# Designing an antibody Fv against an SCP-2 family protein

The target is an SCP-2 sterol transfer family protein from Myxococcota.

Target sequence: MPYTFLSDEWFAEVDQLVAAAGDLQIPAAMKAVEVNVTVKSATGETPLFMKDGLFTRGHQPAATTTLTLSADLARKIFVDGDAAAGVQAFLTGEIQVDGDLAKLVAMQTVEPSEPQKRLTQRIAAITT

Starting Fv, numbered sequentially along each chain: VH: EVQLVQSGAEVKKPGSSVKVSCKASGGSFSNDPISWVRQAPGQGLEWMGVIIPLFGTTNYAQKFQGRVTITADESTSTAYMELSSLRSEDTAVYYCARREGRNTSLYYWGQGTLVTVSS VL: NFMLTQPHSVSESPGKTVTISCTRSSGSIGSSYVQWYQQRPGSAPTTVIYENNKRPSGVPDRFSGSIDSSSNSASLTISGLKTEDEADYYCQSYDTNTIAMVFGGGTKLTVL

Here is the predicted structure of the unmutated complex.
Amino acid sequence: MPYTFLSDEWFAEVDQLVAAAGDLQIPAAMKAVEVNVTVKSATGETPLFMKDGLFTRGHQPAATTTLTLSADLARKIFVDGDAAAGVQAFLTGEIQVDGDLAKLVAMQTVEPSEPQKRLTQRIAAITT
Amino acid sequence: EVQLVQSGAEVKKPGSSVKVSCKASGGSFSNDPISWVRQAPGQGLEWMGVIIPLFGTTNYAQKFQGRVTITADESTSTAYMELSSLRSEDTAVYYCARREGRNTSLYYWGQGTLVTVSS
Amino acid sequence: NFMLTQPHSVSESPGKTVTISCTRSSGSIGSSYVQWYQQRPGSAPTTVIYENNKRPSGVPDRFSGSIDSSSNSASLTISGLKTEDEADYYCQSYDTNTIAMVFGGGTKLTVL
């Protein structure tokens, strides 16, 4: 709970949680939810890449879909696990999609492994 | 080039239903939301609802909930709006309109369909 | 849903500048994007501003949009007015609680 979402300190703590988690048993279907993300804030835009439910910094050229959204919404969807909010946010313009719109459905329907769910819960617990 | 072509004008009696079609050409039909917007004579624009054709997901303005049904047929690239239990105040020009890519506005508009509800 | 309130009409001379306001009744104007549409008589609307302040291709740079948090409003500004700018103008935003599109009441611009 003490680390600001997407801060250097947050990424460092997430890295420690990932290292401690061991084998995440990543489902093959997780390739369907690999997307670039641009997070908008008052200070600018932060390019990220989402893979296996985790963010890394920077866009990946091979990923042809980019989601653009606010930091608050990105946290709600990707950290707090409210994947259903994505389609509603698309309808209101809160998420802009460049590329394959089906990625929003995939985010709702691809089931994470049990180790991934536990990791996501631990990440949410340290995120503010 | 995206174009939206709507069905022709209709004259309806109170209590009946109307179904307006909106055929899209150009661009990707499935991905961009299509809204229906009406305009009564001399009045402003009024949003009725939206569909995402790829998902079949709809959302309706509260005023029209229970009377409006929006559908899409991907095989013909055609959206439909059906309004039931018509009243005289439903007399309006009905537009279909579509977003374009990242643009969150209704960028492409059909030519409009006049629906007149009279005894 | 919240309401978007616009003046019923505005007028100004060719070559001058006009500003059309769009005030949101509840919630923050900054919580969703604001779009502006131009509608000439007998025609469908066309987008002149999207995402608060962006112009589609083909819209002249004399059209600009802005947001003012303190008055909870958006504005469309048209400089160097031309007679062809005479039209109805609508603002539009989204209500994220009801997942609804909301239009302003419209403003008739007369160029005298």

All structures and binding outcomes here are computed predictions, not measurements.

## 1. VH I52F and VL E51R/Y94D/T96M

In the starting design, our reference, VH Ile52 rests on target Phe90 and Leu91. VL Glu51 hydrogen-bonds to target Gln96, VL Tyr94 touches target Thr92, and VL Thr96 touches target Thr92 and Glu94. Is predicted binding gained or reduced with these replacements?

Greatly reduced. No reliable pose emerges, so the loss cannot be traced to any one replacement.

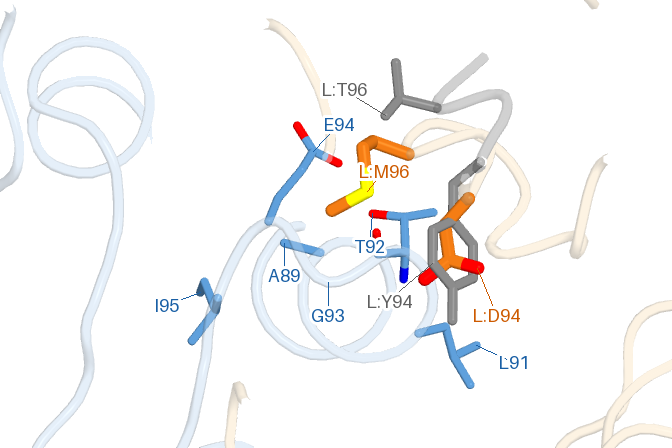
VL T96M and Y94D laid onto the reference pose near target Thr92 and Glu94, with old side chains gray, new ones orange and target residues blue. Only one of the repeated predictions is pictured each time, with dashes for its possible hydrogen bonds; some don't hold up in repeat predictions, and the text doesn't count them.

## 2. VH R102F and VL D95N

VH Arg102 lies against target Asp98, and its backbone hydrogen-bonds to target Gln96. VL Asp95 grazes target Thr92. How would you summarise the consequence for binding?

Much weaker predicted binding, with no dependable pose. Phenylalanine may be a poor neighbour for an acidic side chain, though the VL replacement could also contribute.

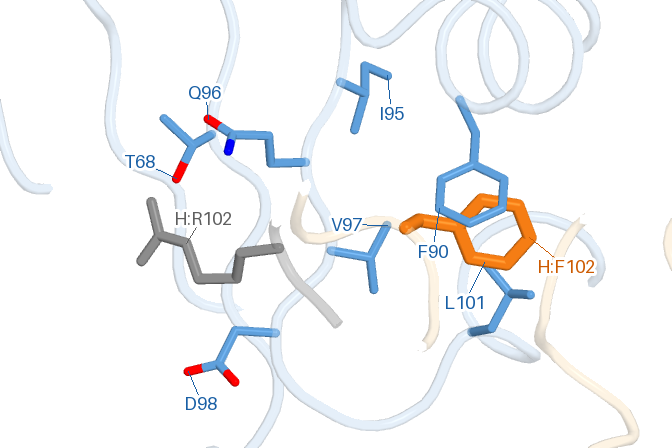
VH R102F laid onto the reference pose near target Gln96, Val97 and Asp98.

## 3. VH F55L and VL S31A

VH Phe55, in CDR-H2, sits against target Val87, Leu101 and Val105, while VL Ser31 makes no lasting contact. In which direction, if any, does predicted binding move?

Upward, and this design becomes the reference. VH Leu55 still meets target Val87 and Val105, and VL Ala31 stays out of steady contact. A smaller hydrophobic residue may fit this helical patch better, but neither replacement is tested alone.

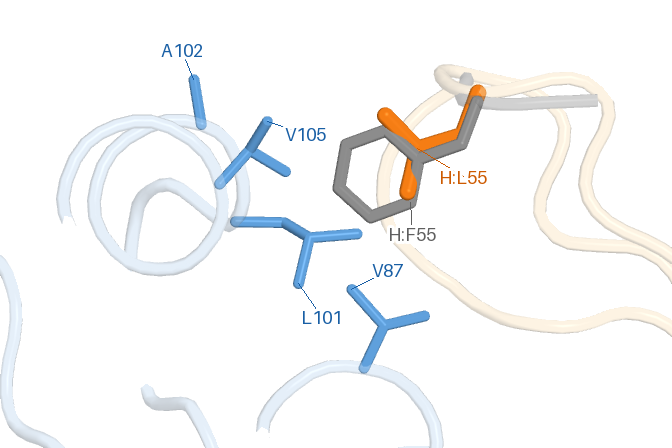
VH F55L with target Val87, Leu101 and Val105.

## 4. VH G101T and VL S32K

VH Gly101, in CDR-H3, only brushes target Val97, and VL Ser32, in CDR-L1, has no steady partner. Is predicted binding gained or reduced?

Reduced, so the reference stays. VH Thr101 packs against target Phe90 and Val97 and hydrogen-bonds to the latter's backbone, while VL Lys32 forms a salt bridge with target Glu94. However, VH Arg102 loses its hold on target Gln96, which may outweigh the additions.

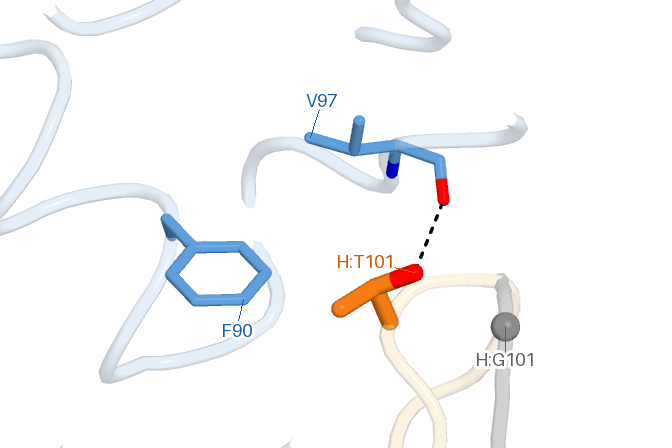
VH G101T with target Phe90 and Val97.

## 5. VL Y94N/N97S

In CDR-L3, VL Tyr94 leans on target Leu91 and Thr92, while VL Asn97 has no regular contact. What is the expected consequence for binding?

A large reduction. The Fv cannot be placed with confidence, so no new contacts explain it. The tyrosine's packing may matter in this particular pose, or VL Asn97 may help shape the loop.

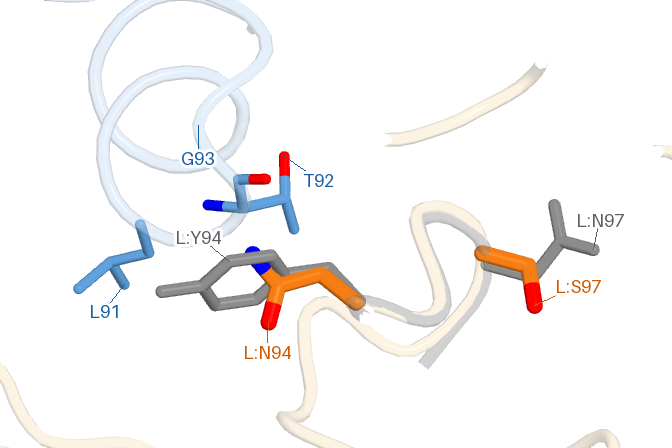
VL Y94N/N97S laid onto the reference pose near target Leu91, Thr92 and Gly93.

## 6. VH G101T/N103S and VL S32K/I99F

The replacements from design 4 return with two others. VH Asn103 has no steady contact, and VL Ile99 touches target Gln88, Leu91 and Thr92. Which way, if any, does predicted binding go?

Upward, giving a new reference with a shifted pose. VH Thr101 again meets target Phe90 and the Val97 backbone, and VL Lys32 bonds to target Ser70 as well as Glu94. VL Phe99 lies on target Ala85, Gln88 and Ala89, while VH Ser103 skims target Gln96.

Compared with design 4, adding VH N103S and VL I99F together turns a predicted loss into a gain, perhaps because the shifted pose better accommodates the threonine and lysine.

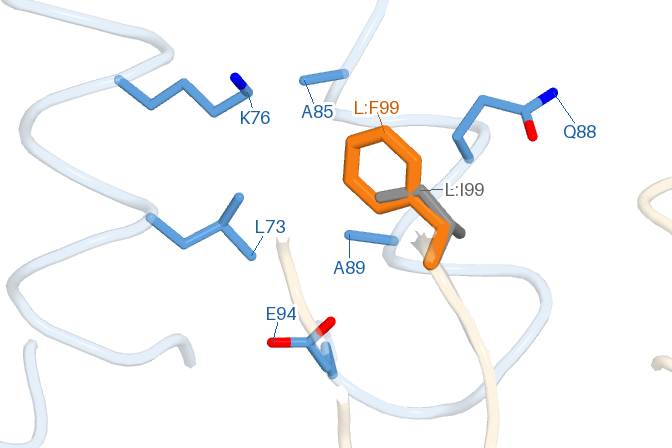
VL I99F near target Ala85, Gln88 and Ala89, with the old binder laid onto the new pose.

## 7. VL T96N/M101H

VL Thr96 touches target Leu73 and hydrogen-bonds to target Glu94, and VL Met101 rests on target Thr92. Is modelled binding gained or reduced?

Sharply reduced. Neither new residue keeps a steady contact, the pose moves, and VH Trp47 leaves target Thr92. The old pair probably helps seat CDR-L3, although their separate roles are unresolved.

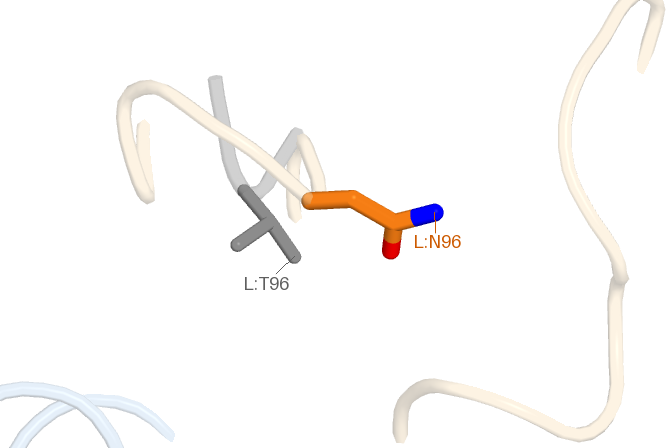
VL T96N, with the old binder laid onto the new pose.

## 8. VH I52L/R102N

VH Ile52 contacts target Phe90 and Leu91. VH Arg102 now shares a backbone hydrogen bond with target Val97 and lies against target Asp98. How would you sum up the effect?

Enhanced predicted binding, and both replacements enter the reference. Each keeps its predecessor's contacts, while VH Arg99 gains target Thr92 and VH Thr57 loses target Leu91. These small differences do not clearly explain the gain, but a positive charge at VH 102 appears unnecessary.

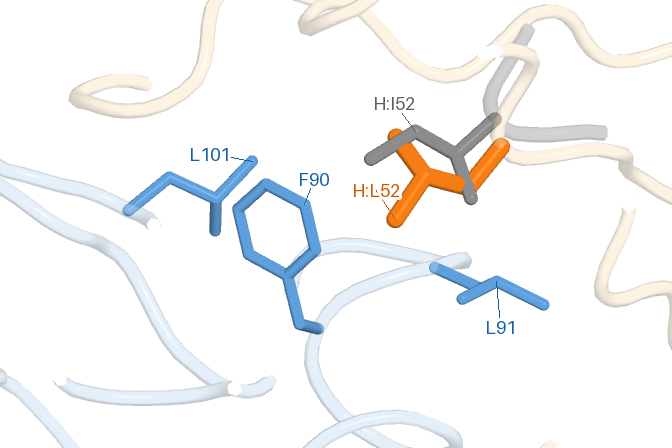
VH I52L with target Phe90, Leu91 and Leu101.

## 9. VH T101I and VL F99K

VH Thr101 touches target Phe90 and bonds to the target's Val97 backbone. VL Phe99 covers target Ala85, Gln88 and Ala89. In which direction, if any, does predicted binding change?

Steeply downward. VH Ile101 still packs but has no hydroxyl, and the hydrogen bonds to target Val97 disappear, including that from VH Asn102. VL Lys99 keeps only target Gln88. Both the lost bonds and a charge beside small nonpolar residues are plausible causes.

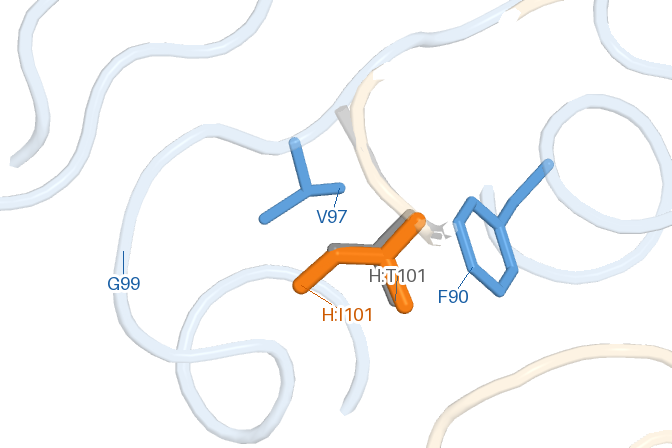
VH T101I with target Phe90, Val97 and Gly99.

## 10. VH T58L/N59Y and VL K32N/A100S

VL Lys32 hydrogen-bonds to target Ser70 and forms salt bridges with target Asp72 and Glu94. VH Thr58 and Asn59 lightly touch target Gln88 and Leu91, and VL Ala100 grazes target Thr92. Is predicted binding gained or reduced?

Greatly reduced. VL Asn32 offers only a hydrogen bond to target Glu94. VH Tyr59 reaches target Gln88, but VH Pro33 and Leu52 come off target Leu91. Lost charge pairing and looser hydrophobic packing may both contribute.

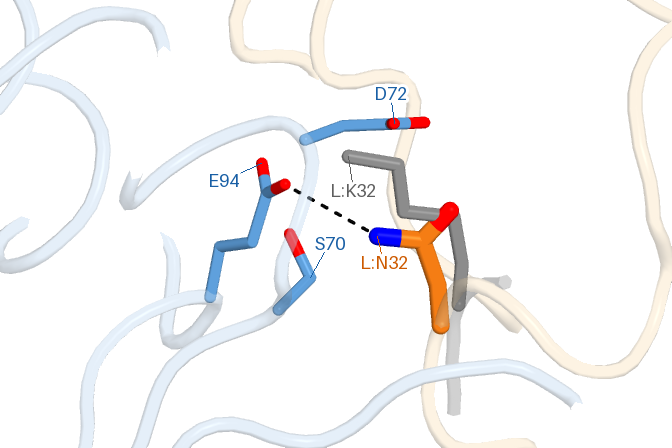
VL K32N with target Ser70, Asp72 and Glu94.

## 11. VH R99W and VL A31T

VH Arg99 hydrogen-bonds to the backbone of target Phe90 and lies along target Phe90, Thr92 and Gly93. VL Ala31 just reaches target Ser70. What is the consequence for binding?

Predicted binding is much weaker, and no trustworthy pose is found. A rigid tryptophan probably cannot reproduce arginine's flexible reach to the backbone, though that replacement is not isolated.

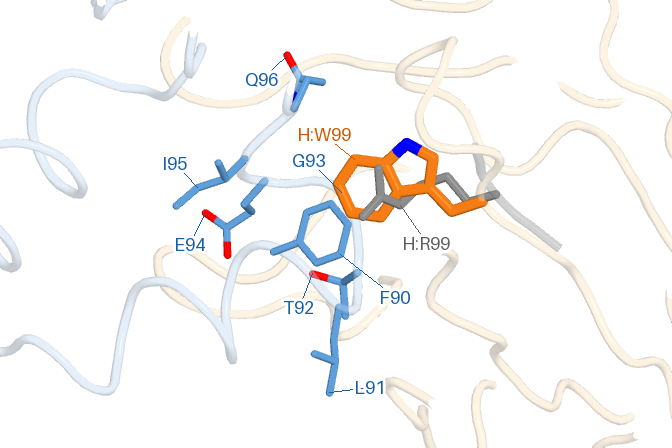
VH R99W laid onto the reference pose near target Phe90, Thr92 and Gly93.

## 12. VH N31V/R99V/N102H and VL F99N

VH Asn31 touches target Leu101, VH Arg99 and Asn102 bond to the target backbone at Phe90 and Val97 respectively, and VL Phe99 covers the helix around target Gln88. Which way, if any, does modelled binding move?

Far downward, with no reliable pose. Valine cannot supply arginine's side-chain hydrogen bond, and asparagine offers the helix little nonpolar surface, but any of these replacements could be responsible.

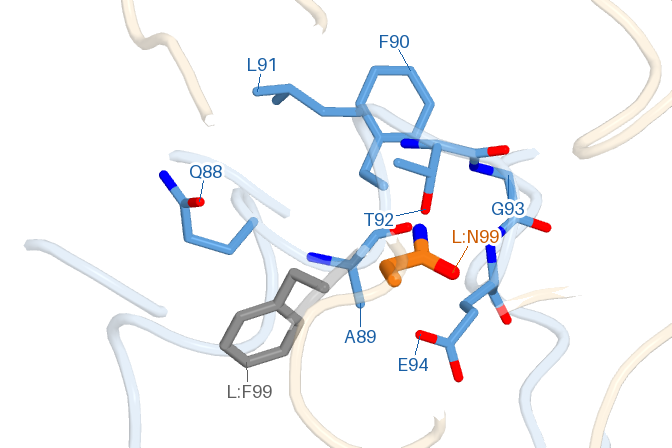
VL F99N laid onto the reference pose near target Gln88, Ala89 and Thr92.

## 13. VH P33M/N59G

VH Pro33, in CDR-H1, sits against target Phe90 and Leu91, while VH Asn59 skims target Gln88 and Leu91. Is predicted binding gained or reduced?

Strongly reduced. Both positions keep their partners, but VH Leu52 loses target Phe90 and Leu91, and VH Arg99 loses its hydrogen bond. The longer methionine may crowd its neighbours, or glycine may loosen CDR-H2.

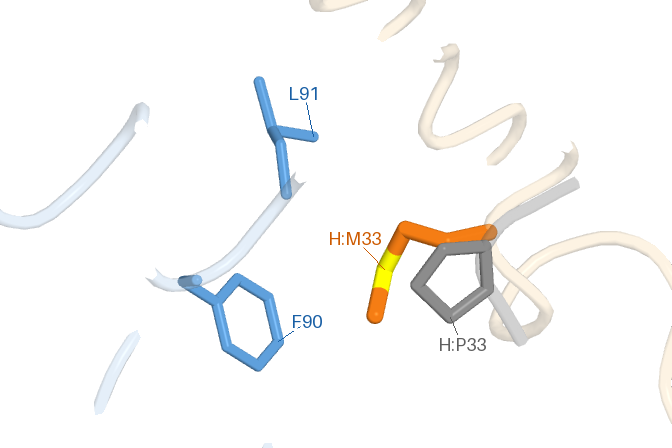
VH P33M with target Phe90 and Leu91.

## 14. VH T101Y/T104S

VH Thr101 engages target Phe90 and the Val97 backbone, and VH Thr104 rests on target Gln96. How would you summarise the effect?

Reduced predicted binding. VH Tyr101 packs against target Phe90 and Leu101 and bonds to the target's Gly99 backbone, but the hydrogen bonds to target Val97 vanish. VH Ser104 hardly reaches target Gln96. The large ring may push CDR-H3 out of line with the target strand.

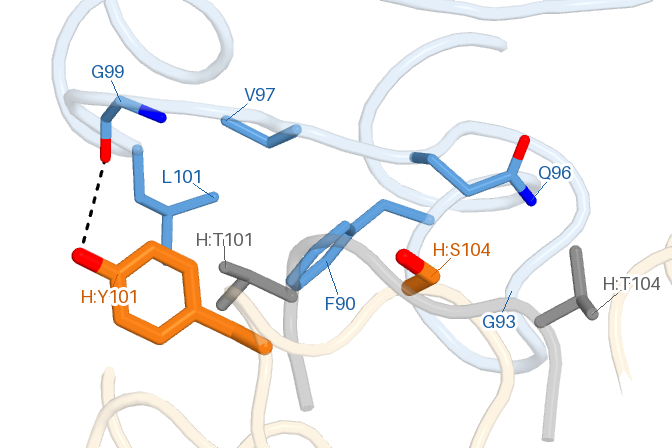
VH T101Y/T104S with target Phe90, Gln96, Val97 and Gly99.

## 15. VL A31S/F99I

Both positions return to their starting residues. VL Ala31 grazes target Ser70, and VL Phe99 lies on target Ala85, Gln88 and Ala89. In which direction, if any, does predicted binding move?

There is no clear change, and the reference stays. VL Ile99 covers the same patch plus target Lys76, while VL Ser31 makes only glancing contacts. In this pose, a hydrophobic side chain at VL 99 seems sufficient without a ring.

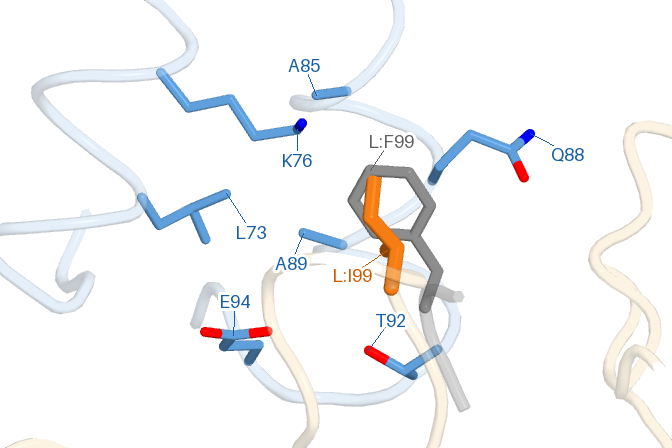
VL F99I with target Lys76, Ala85, Gln88 and Ala89.

## 16. VL A31S/Y94N

VL Ala31 brushes target Ser70, and VL Tyr94 lies across target Thr92, Gly93 and Glu94. Is predicted binding gained or reduced?

Neither; it is about the same, and the reference is kept. VL Asn94 hydrogen-bonds to target Glu94 and the Thr92 backbone, perhaps offsetting losses such as VH Asn102's bond to target Val97. VL Y94N also appears in design 5, so the loss there may reflect the earlier pose or the accompanying VL N97S.

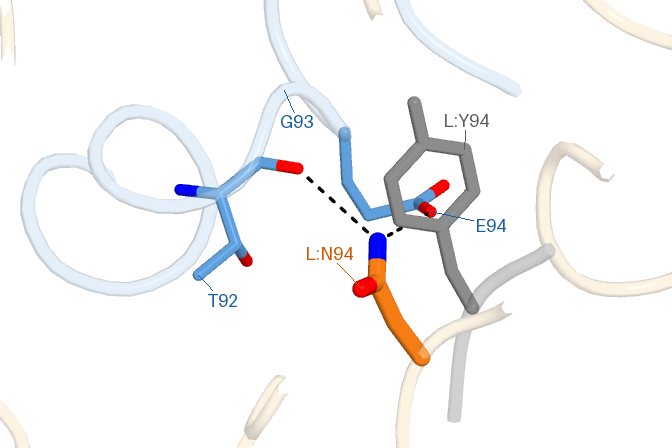
VL Y94N with target Thr92, Gly93 and Glu94.

## What this target wants from a binder

Design 8 is the best overall, with a confidently modelled interface and far better predicted binding than the start. It carries VH I52L/F55L/G101T/R102N/N103S and VL S31A/S32K/I99F.

Final sequence: VH: EVQLVQSGAEVKKPGSSVKVSCKASGGSFSNDPISWVRQAPGQGLEWMGVILPLLGTTNYAQKFQGRVTITADESTSTAYMELSSLRSEDTAVYYCARRETNSTSLYYWGQGTLVTVSS VL: NFMLTQPHSVSESPGKTVTISCTRSSGSIGAKYVQWYQQRPGSAPTTVIYENNKRPSGVPDRFSGSIDSSSNSASLTISGLKTEDEADYYCQSYDTNTFAMVFGGGTKLTVL

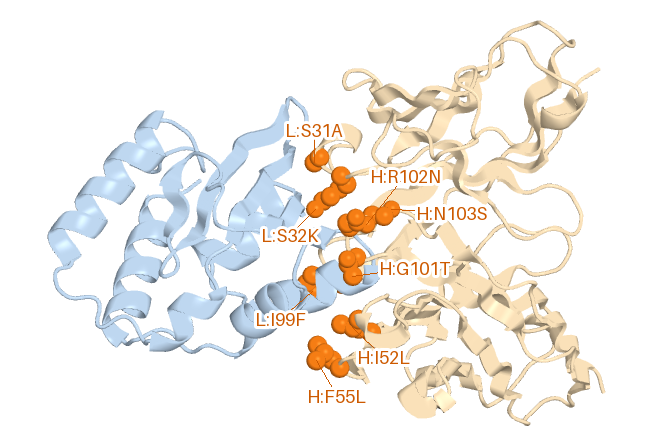
The final complex, with the target pale blue, the binder pale orange and side chains that differ from the start as orange spheres.

Because replacements come in groups, preferences at single positions are inferences. The predictions favor compact hydrophobic residues on the target's helices: VH Pro33 and Leu52 against target Phe90 and Leu91, and VH Leu55 against target Val105. Either phenylalanine or isoleucine suits VL 99.

In CDR-H3, they favor hydrogen bonds to the target backbone, from VH Arg99 to target Phe90 and from VH Thr101 and Asn102 to target Val97. In the shifted pose, they also favor the positive VL Lys32 beside target Asp72 and Glu94, with VL Thr96 and Met101 retained. VL 31 accepts alanine or serine, and VL 94 can accept asparagine in this setting.

The predictions argue against added bulk at VH 33 or 101, aromatic rings at VH 102, polar residues at VL 99 and removal of VH Arg99. Above all, they caution against adding a contact that displaces its neighbours.